Researcher: The target is a Rickettsia protein with an AsnC/Lrp transcription regulator ligand binding domain: MKKKENEQIYKTAFQGLSYIVIRFKKIDFDIILPFIKKFINLDKSCVHIYTDSFLVNIAIMIPELREKVIPFLKKTKSPYLKEIQALNH

The starting binder is a nanobody, numbered sequentially along its chain: QVQLVESGGGLVQAGDSLRLSCAASGRTGSLRRMGWFRQAPGKERERVASIVLSSGTTDYADSVKGRFTISRDNAKRTLYLQMNTLKPEDTAVYYCAALDVLLNDYWGQGTQVTVSS

Predicted starting complex, target first:
């Protein structure tokens, strides 16, 4: 019960952060970094999927943050990693 | 608004094959990723396979690698799961799922797959 409530709160937070990234193409990476680190390796959790998709939004929309995001996409074994790396070239 | 409808489930014997289909309708243009999940009685729902819509890159749970194949048709509105060499432990309700760019998720009602010994 408490675990499911936490997952919903974090899903909503990642949705809001993704809206900000897509709408404004800016985000303070240092502020969100602890949030990313908390959930990056939750292997079977739906939170892992939302974290990966949020990182992909940053990498697509904010090119100057792409290199900071790539190590996290490697840790998630993101299915987007090669596509995002190709954007750097 | 996206609607997902699964079909193709049923009762089969161990070693058999089965093909699941998922028809997608509505505003599908913002979808980023689709996949299959399954839930057995008394267990948590687990990821089975997924596909990235932009690249076609696929991903599989270790328990199904080499036996299951996720794919899409030419119209890109139907998702498939080819399930070969089925085992009793594959028995579950299988759900089609989709995720859009704003991280909204969409789920089908599920289709039952039962594999007898």
């Amino acid at each position: 019960m408490k675990k499911k409530e936490n997952e919903q709160i974090y899903k909503t937070a990642f949705q809001g952060l993704s809206y900000i990234v897509i709408r404004f193409k800016k985000i303070d990476f240092d502020i969100i970094l602890p949030f990313i680190k908390k959930f990056i390796n939750l292997d079977k959790s739906c939170v892992h999927i939302y974290t990966d998709s949020f990182l992909v939004n940053i990498a697509i929309m904010i090119p100057e943050l792409r290199e900071k995001v790539i190590p996290f996409l490697k840790k998630t074994k993101s299915p987007y990693l090669k596509e995002i790396q190709a954007l750097n070239h | 608004q996206v609607q997902l409808v699964e079909s193709g489930g049923g009762l089969v014997q161990a070693g058999d094959s089965l093909r699941l289909s998922c028809a997608a309708s509505g505003r599908t243009g913002s979808l980023r990723r689709m996949g299959w999940f399954r839930q057995a009685p008394g267990k948590e729902r687990e990821r089975v396979a997924s596909i990235v819509l932009s690249s076609g890159t696929t991903d599989y749970a270790d328990s199904v690698k080499g036996r299951f194949t996720i794919s899409r048709d030419n119209a890109k509105r139907t998702l498939y799961l080819q399930m070969n060499t089925l085992k009793p432990e594959d028995t579950a309700v299988y759900y089609c799922a989709a995720l859009d760019v704003l991280l909204n998720d969409y789920w089908g009602q599920g289709t039952q797959v039962t594999v007898s010994s």

What is the site like?

Modeller: Mostly helical. The binder's CDR3 lies against target F14, Y19 and Y50, while CDR1 and CDR2 reach target D52, N57, P79 and Y80. All structures and binding changes here are computed, and no measurement confirms them.

Researcher: Is L103Y, in CDR3, expected to increase affinity?

Modeller: No, a large decrease is expected. Leucine nestles against target F14, Y50 and S53, with a backbone hydrogen bond to Q15. Tyrosine yields no reliable pose, perhaps because its ring is too bulky.

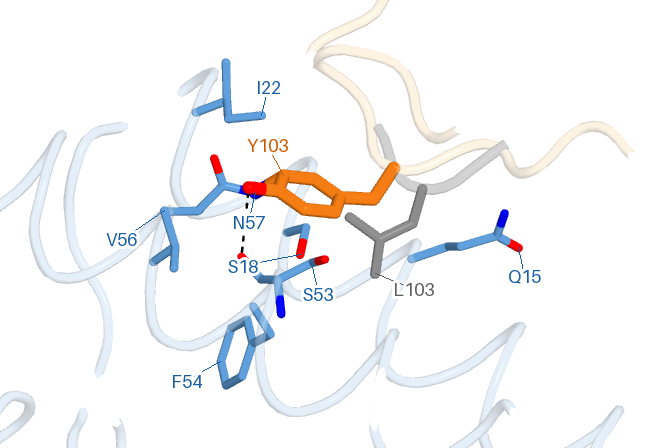
L103Y near target Q15, S53 and F54, with the old side chain gray, the new one orange and target residues blue. Each close-up shows one of several predicted models, with close polar atoms joined by dashes; the description keeps to bonds found in a majority of the models.

Researcher: Which way does binding move with S54G and V101I?

Modeller: Downward, in the prediction. In CDR2, S54 hydrogen-bonds to target E83; in CDR3, V101's backbone bonds to target N57. Glycine lacks serine's hydroxyl, but the pose becomes uncertain and neither swap can be singled out.

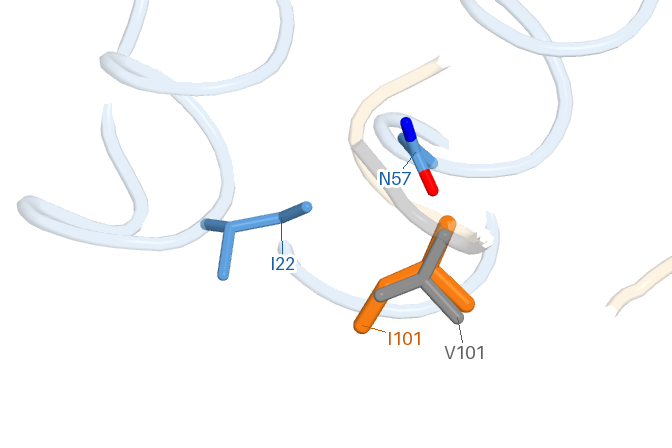
V101I near target I22 and N57.

Researcher: Does T58F, in CDR2, make the binder less effective?

Modeller: No, it is predicted to be more effective and becomes the current lead. Threonine has no steady contact, and phenylalanine only grazes target P79. Binder R33 gains target I49, and framework F37 and R45 gain target C46, though binder R32 loses some contacts. The benefit may be indirect.

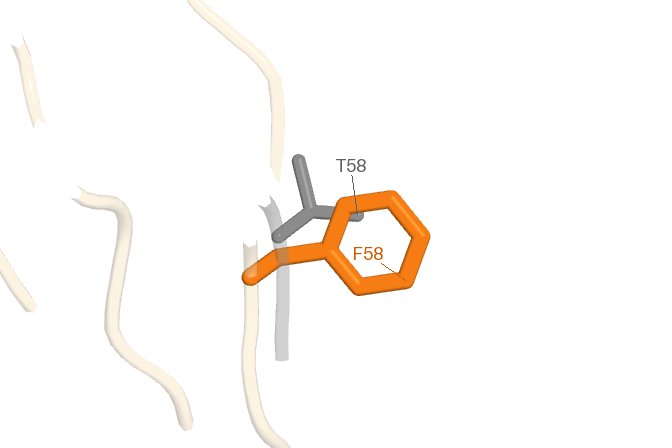
T58F, with no target residue close enough to draw.

Researcher: Should I worry about D59V next door?

Modeller: Yes, binding is predicted to worsen. Both side chains touch target P79, but binder R33 loses target I49 and P79 while gaining Y80. Aspartate may help position its neighbours.

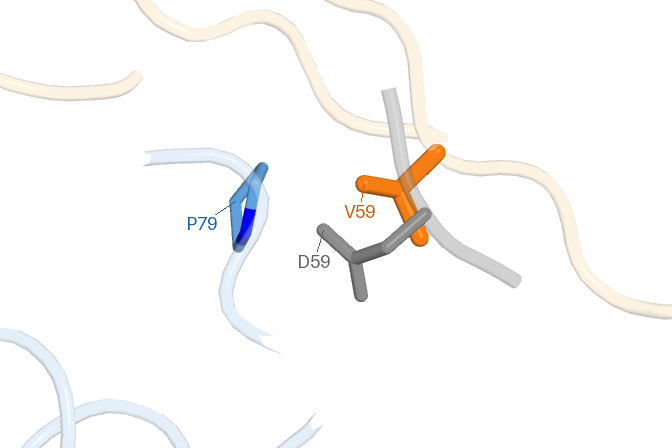
D59V beside target P79.

Researcher: Is the candidate with R32L and S55G a stronger binder than the current lead?

Modeller: No, it is predicted to be much weaker, with no dependable pose. R32, in CDR1, hydrogen-bonds to target N57 and Y80, which a leucine side chain cannot do. S55, in CDR2, has no steady contact, so I suspect the arginine's loss, but the swaps come together.

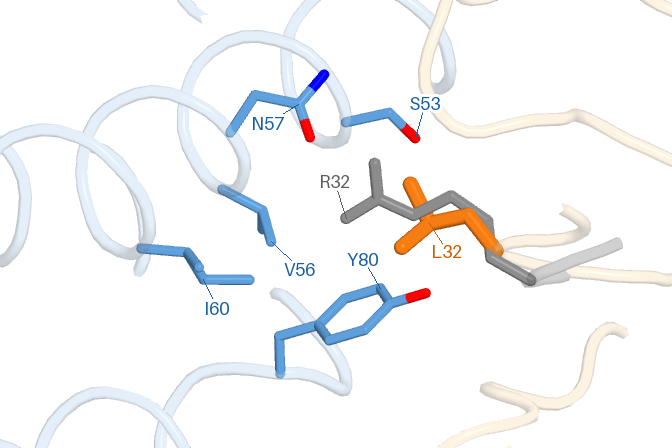
R32L near target S53, N57 and Y80.

Researcher: Does L99Q, in CDR3, favour binding or disfavour it?

Modeller: It strongly disfavours predicted binding. Leucine rests against target Y50, whereas glutamine gives no settled pose. A polar amide probably covers that ring poorly.

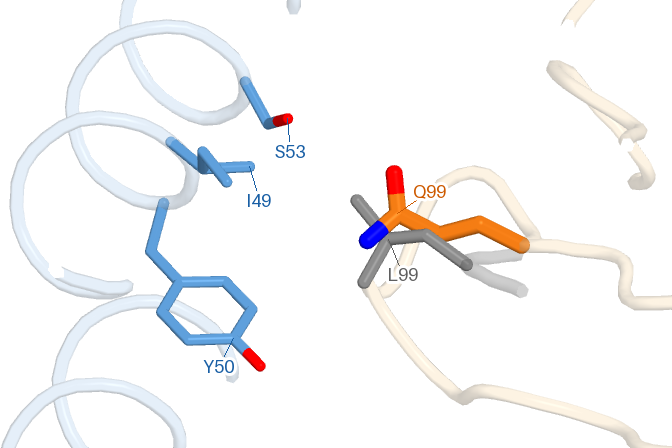
L99Q near target I49, Y50 and S53.

Researcher: Is R33A, in CDR1, expected to raise affinity?

Modeller: No, a large drop is expected. Arginine forms a salt bridge with target D52 and lies along I49 and P79. Alanine has neither the charge nor the reach and merely brushes target Y80. Framework contacts with target K44 and C46 also go.

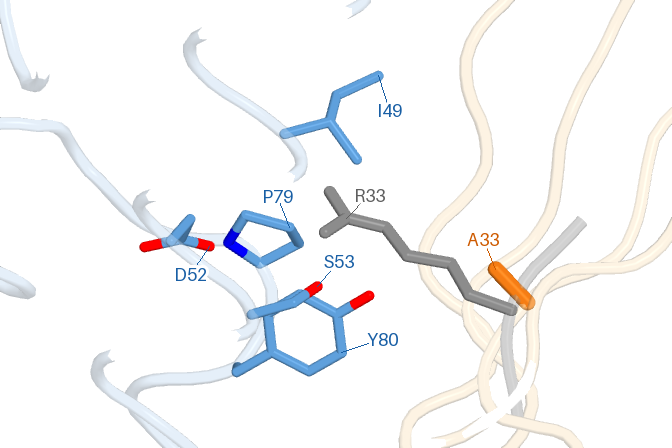
R33A near target I49, D52 and P79.

Researcher: Where does binding go with V101R and L102F, both in CDR3?

Modeller: Upward, by prediction, so both join T58F in the current lead. R101 keeps the backbone bond to target N57 and adds contact with I22. L102 touches target I22, while F102 spans both I22 and Y19. Fuller coverage of this hydrophobic patch may explain the gain, though the credit cannot be divided.

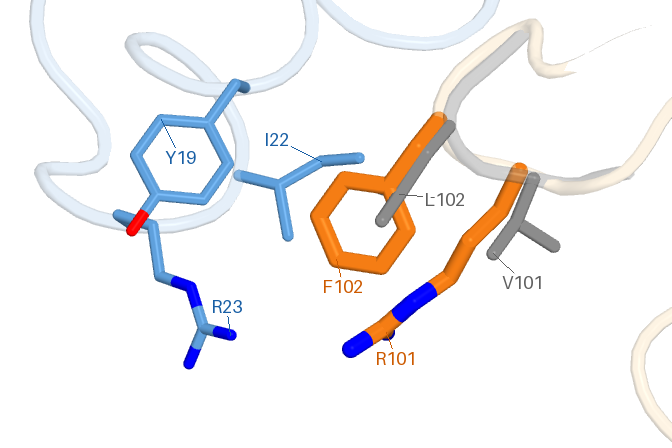
V101R and L102F near target Y19, I22 and R23.

Researcher: Do S55I and L103F make the binder less effective?

Modeller: Yes, far less in the prediction, and the pose is unresolved. S55 only skims target E83, while L103 is enclosed by target F14, Q15, S18, Y50, S53 and F54. A ring may again crowd that pocket, though S55I could contribute.

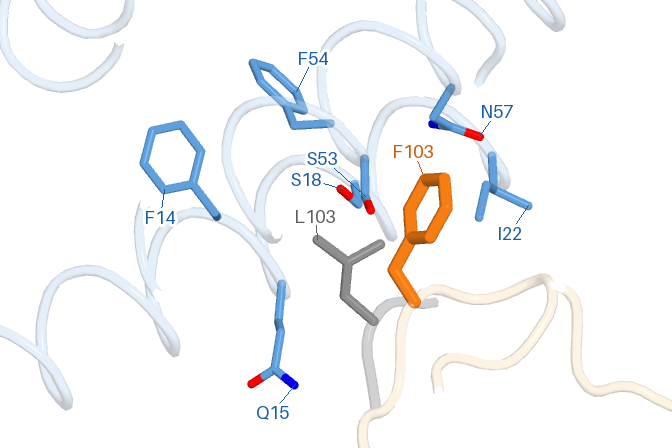
L103F near target F14, S18 and F54.

Researcher: Might L99Y with L103Q wreck binding?

Modeller: No, the pair seems to leave predicted binding alone, and the current lead stays. Y99 keeps target Y50 and adds I49. Q103 retains most of leucine's contacts and adds hydrogen bonds to target S18 and the backbones of F14 and Y50. The pocket apparently admits a slim polar residue, although the swaps could offset each other.

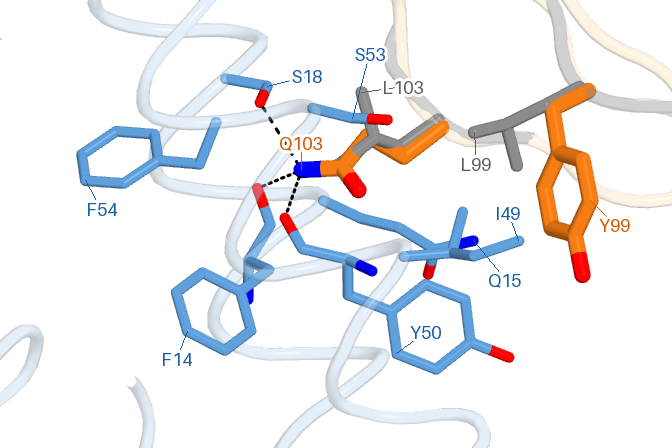
L99Y and L103Q near target F14, S18, I49 and Y50.

Researcher: Is the candidate with S55K and L103Y stronger?

Modeller: No, much weaker by prediction, with no trustworthy pose. Lysine replaces a serine at the fringe of target E83, and tyrosine replaces the enclosed leucine. L103Y alone is predicted to be harmful in the starting design, so it could account for this.

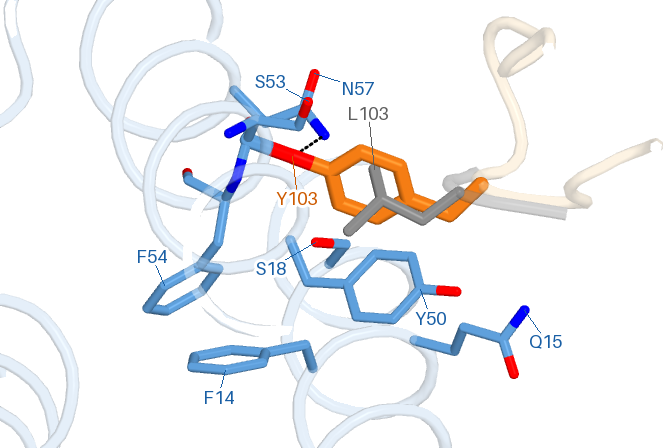
L103Y near target F14, Y50 and F54.

Researcher: Does R33Y favour binding?

Modeller: It disfavours it in the model. Tyrosine touches target I49 and Y80 but gives up the D52 salt bridge, the S53 hydrogen bond and the P79 contact. Bulk seems only a partial substitute for arginine's charge and reach.

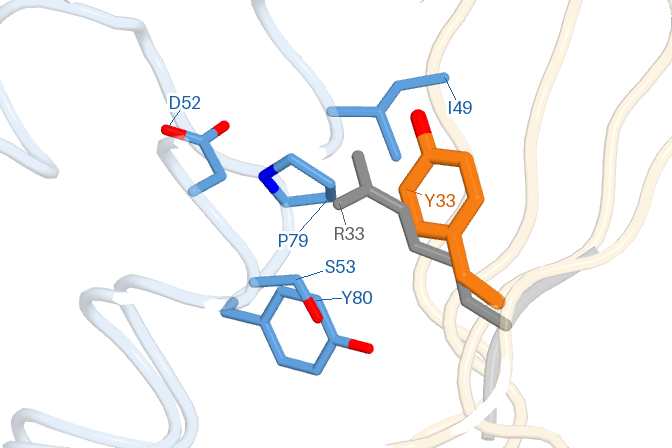
R33Y near target I49, D52 and Y80.

Researcher: Should D59I increase affinity?

Modeller: No, a large decrease is expected. Isoleucine still touches target P79, but binder R33 and R47 lose hydrogen bonds to target S53 and K44, respectively. As with valine, a branched hydrophobic residue may disturb the surroundings; the contacts don't explain the size of the drop.

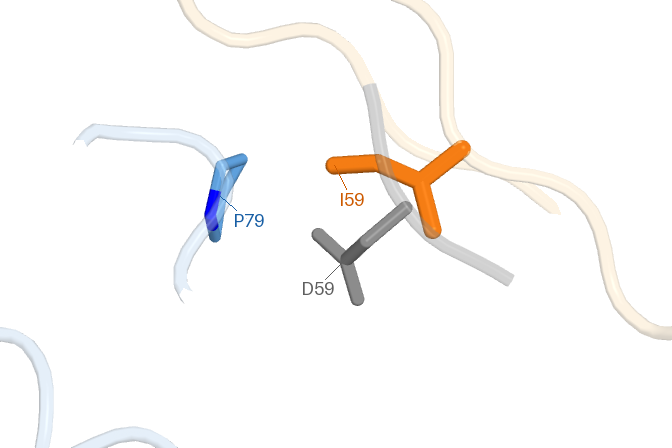
D59I beside target P79.

Researcher: Which way do V52K and L99K move binding?

Modeller: Sharply downward in the prediction, leaving no credible pose. V52, in CDR2, sits against target P79 and Y80, and L99 against target Y50. Both swaps put charge into hydrophobic contacts, and either could be responsible.

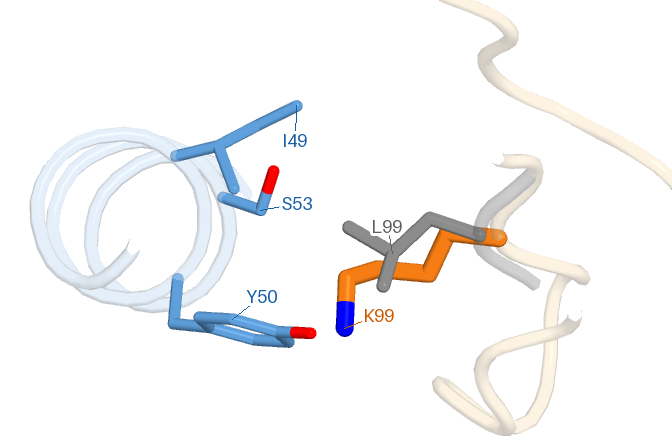
L99K laid onto the current lead's pose, near target I49, Y50 and S53.

Researcher: Does L103I make the binder less effective?

Modeller: No, it is predicted to be about equally effective and is not carried forward. Isoleucine keeps all of leucine's contacts, including the backbone bond to target Q15, presumably because it is similar in size and equally hydrophobic.

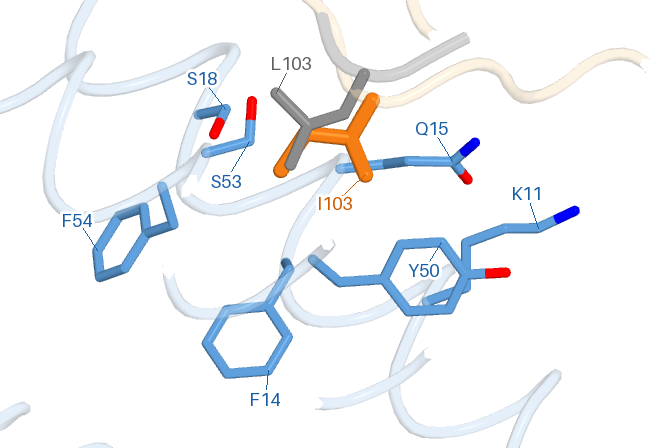
L103I near target F14, Q15, Y50 and F54.

Researcher: Should I worry about L99W?

Modeller: No, it is predicted to enhance binding and joins the current lead. Leucine touches only target Y50; tryptophan covers I49 too and hydrogen-bonds to Y50. Framework R47 also gains target H48 and I49. Y99 makes similar contacts in a pair with no predicted gain, so the broader ring or its hydrogen bond may matter.

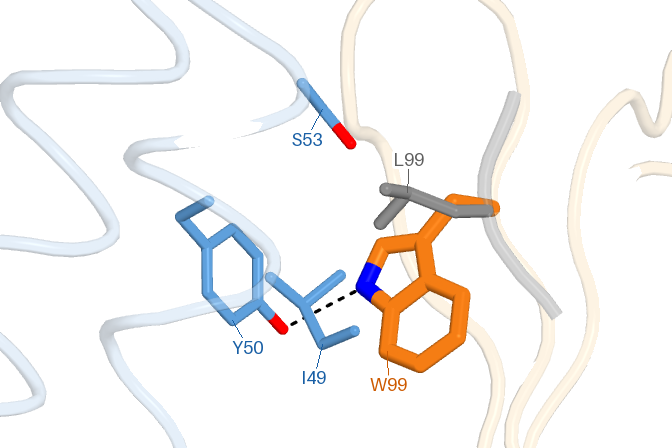
L99W near target I49, Y50 and S53.

Researcher: With W99 in place, does R33A give a stronger binder?

Modeller: No, a far weaker one is predicted. Alanine forfeits target D52, S53, I49 and P79, scarcely reaching Y80, and binder R47 loses hydrogen bonds to target D43 and K44. Tryptophan apparently cannot compensate.

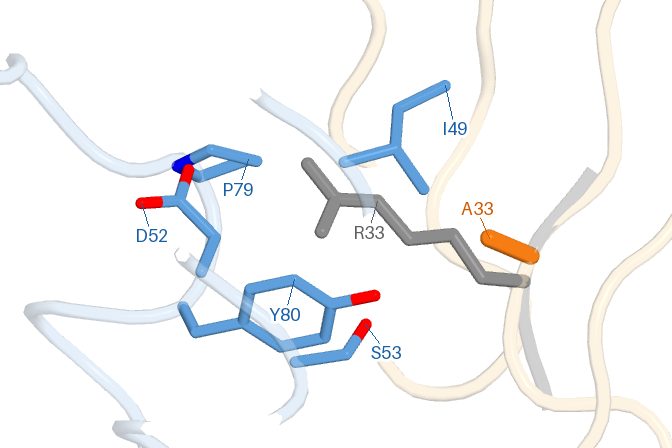
R33A near target D52, S53 and Y80.

Researcher: Does R101K favour binding or disfavour it?

Modeller: Neither, the prediction suggests, so arginine stays. Lysine keeps the contact with target I22 and the backbone bond to N57. Either long, positively charged side chain seems to serve.

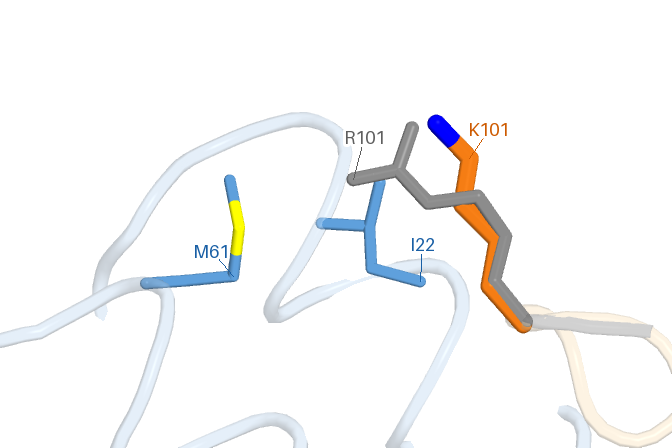
R101K near target I22 and M61.

Researcher: Which design is best overall?

Modeller: The one carrying T58F, L99W, V101R and L102F, predicted to bind far better than the start, with a confidently modelled interface: QVQLVESGGGLVQAGDSLRLSCAASGRTGSLRRMGWFRQAPGKERERVASIVLSSGTFDYADSVKGRFTISRDNAKRTLYLQMNTLKPEDTAVYYCAAWDRFLNDYWGQGTQVTVSS

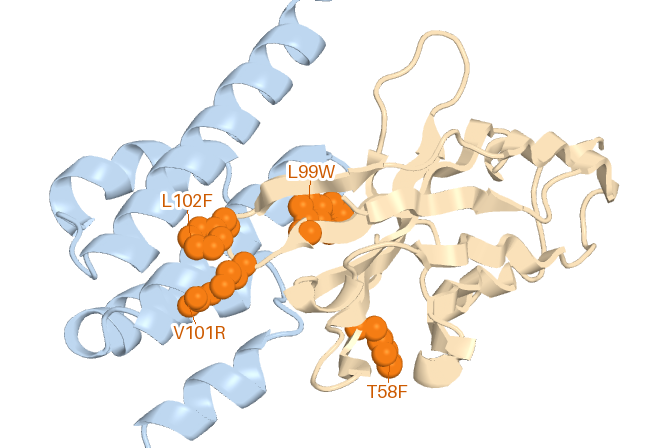
The whole final complex, with the target pale blue, the binder pale orange and side chains that differ from the start as orange spheres.

Researcher: What does this target want from a binder?

Modeller: The predictions favour arginine at binder position 33, pairing with target D52, and tryptophan at 99, covering target I49 and Y50. Position 103 suits a medium-sized residue, leucine or isoleucine, in the pocket by target F14; glutamine appears tolerable alongside Y99. Arginine or lysine at 101, together with phenylalanine at 102, covers target I22 and Y19.

They also favour F58, probably indirectly, and keeping D59. R32's hydrogen bonds and V52's hydrophobic contact look worth preserving, though neither is changed alone. Avoid aromatic rings at 103, glutamine and probably lysine at 99, branched hydrophobic residues at 59, and losing the positive charge at 33.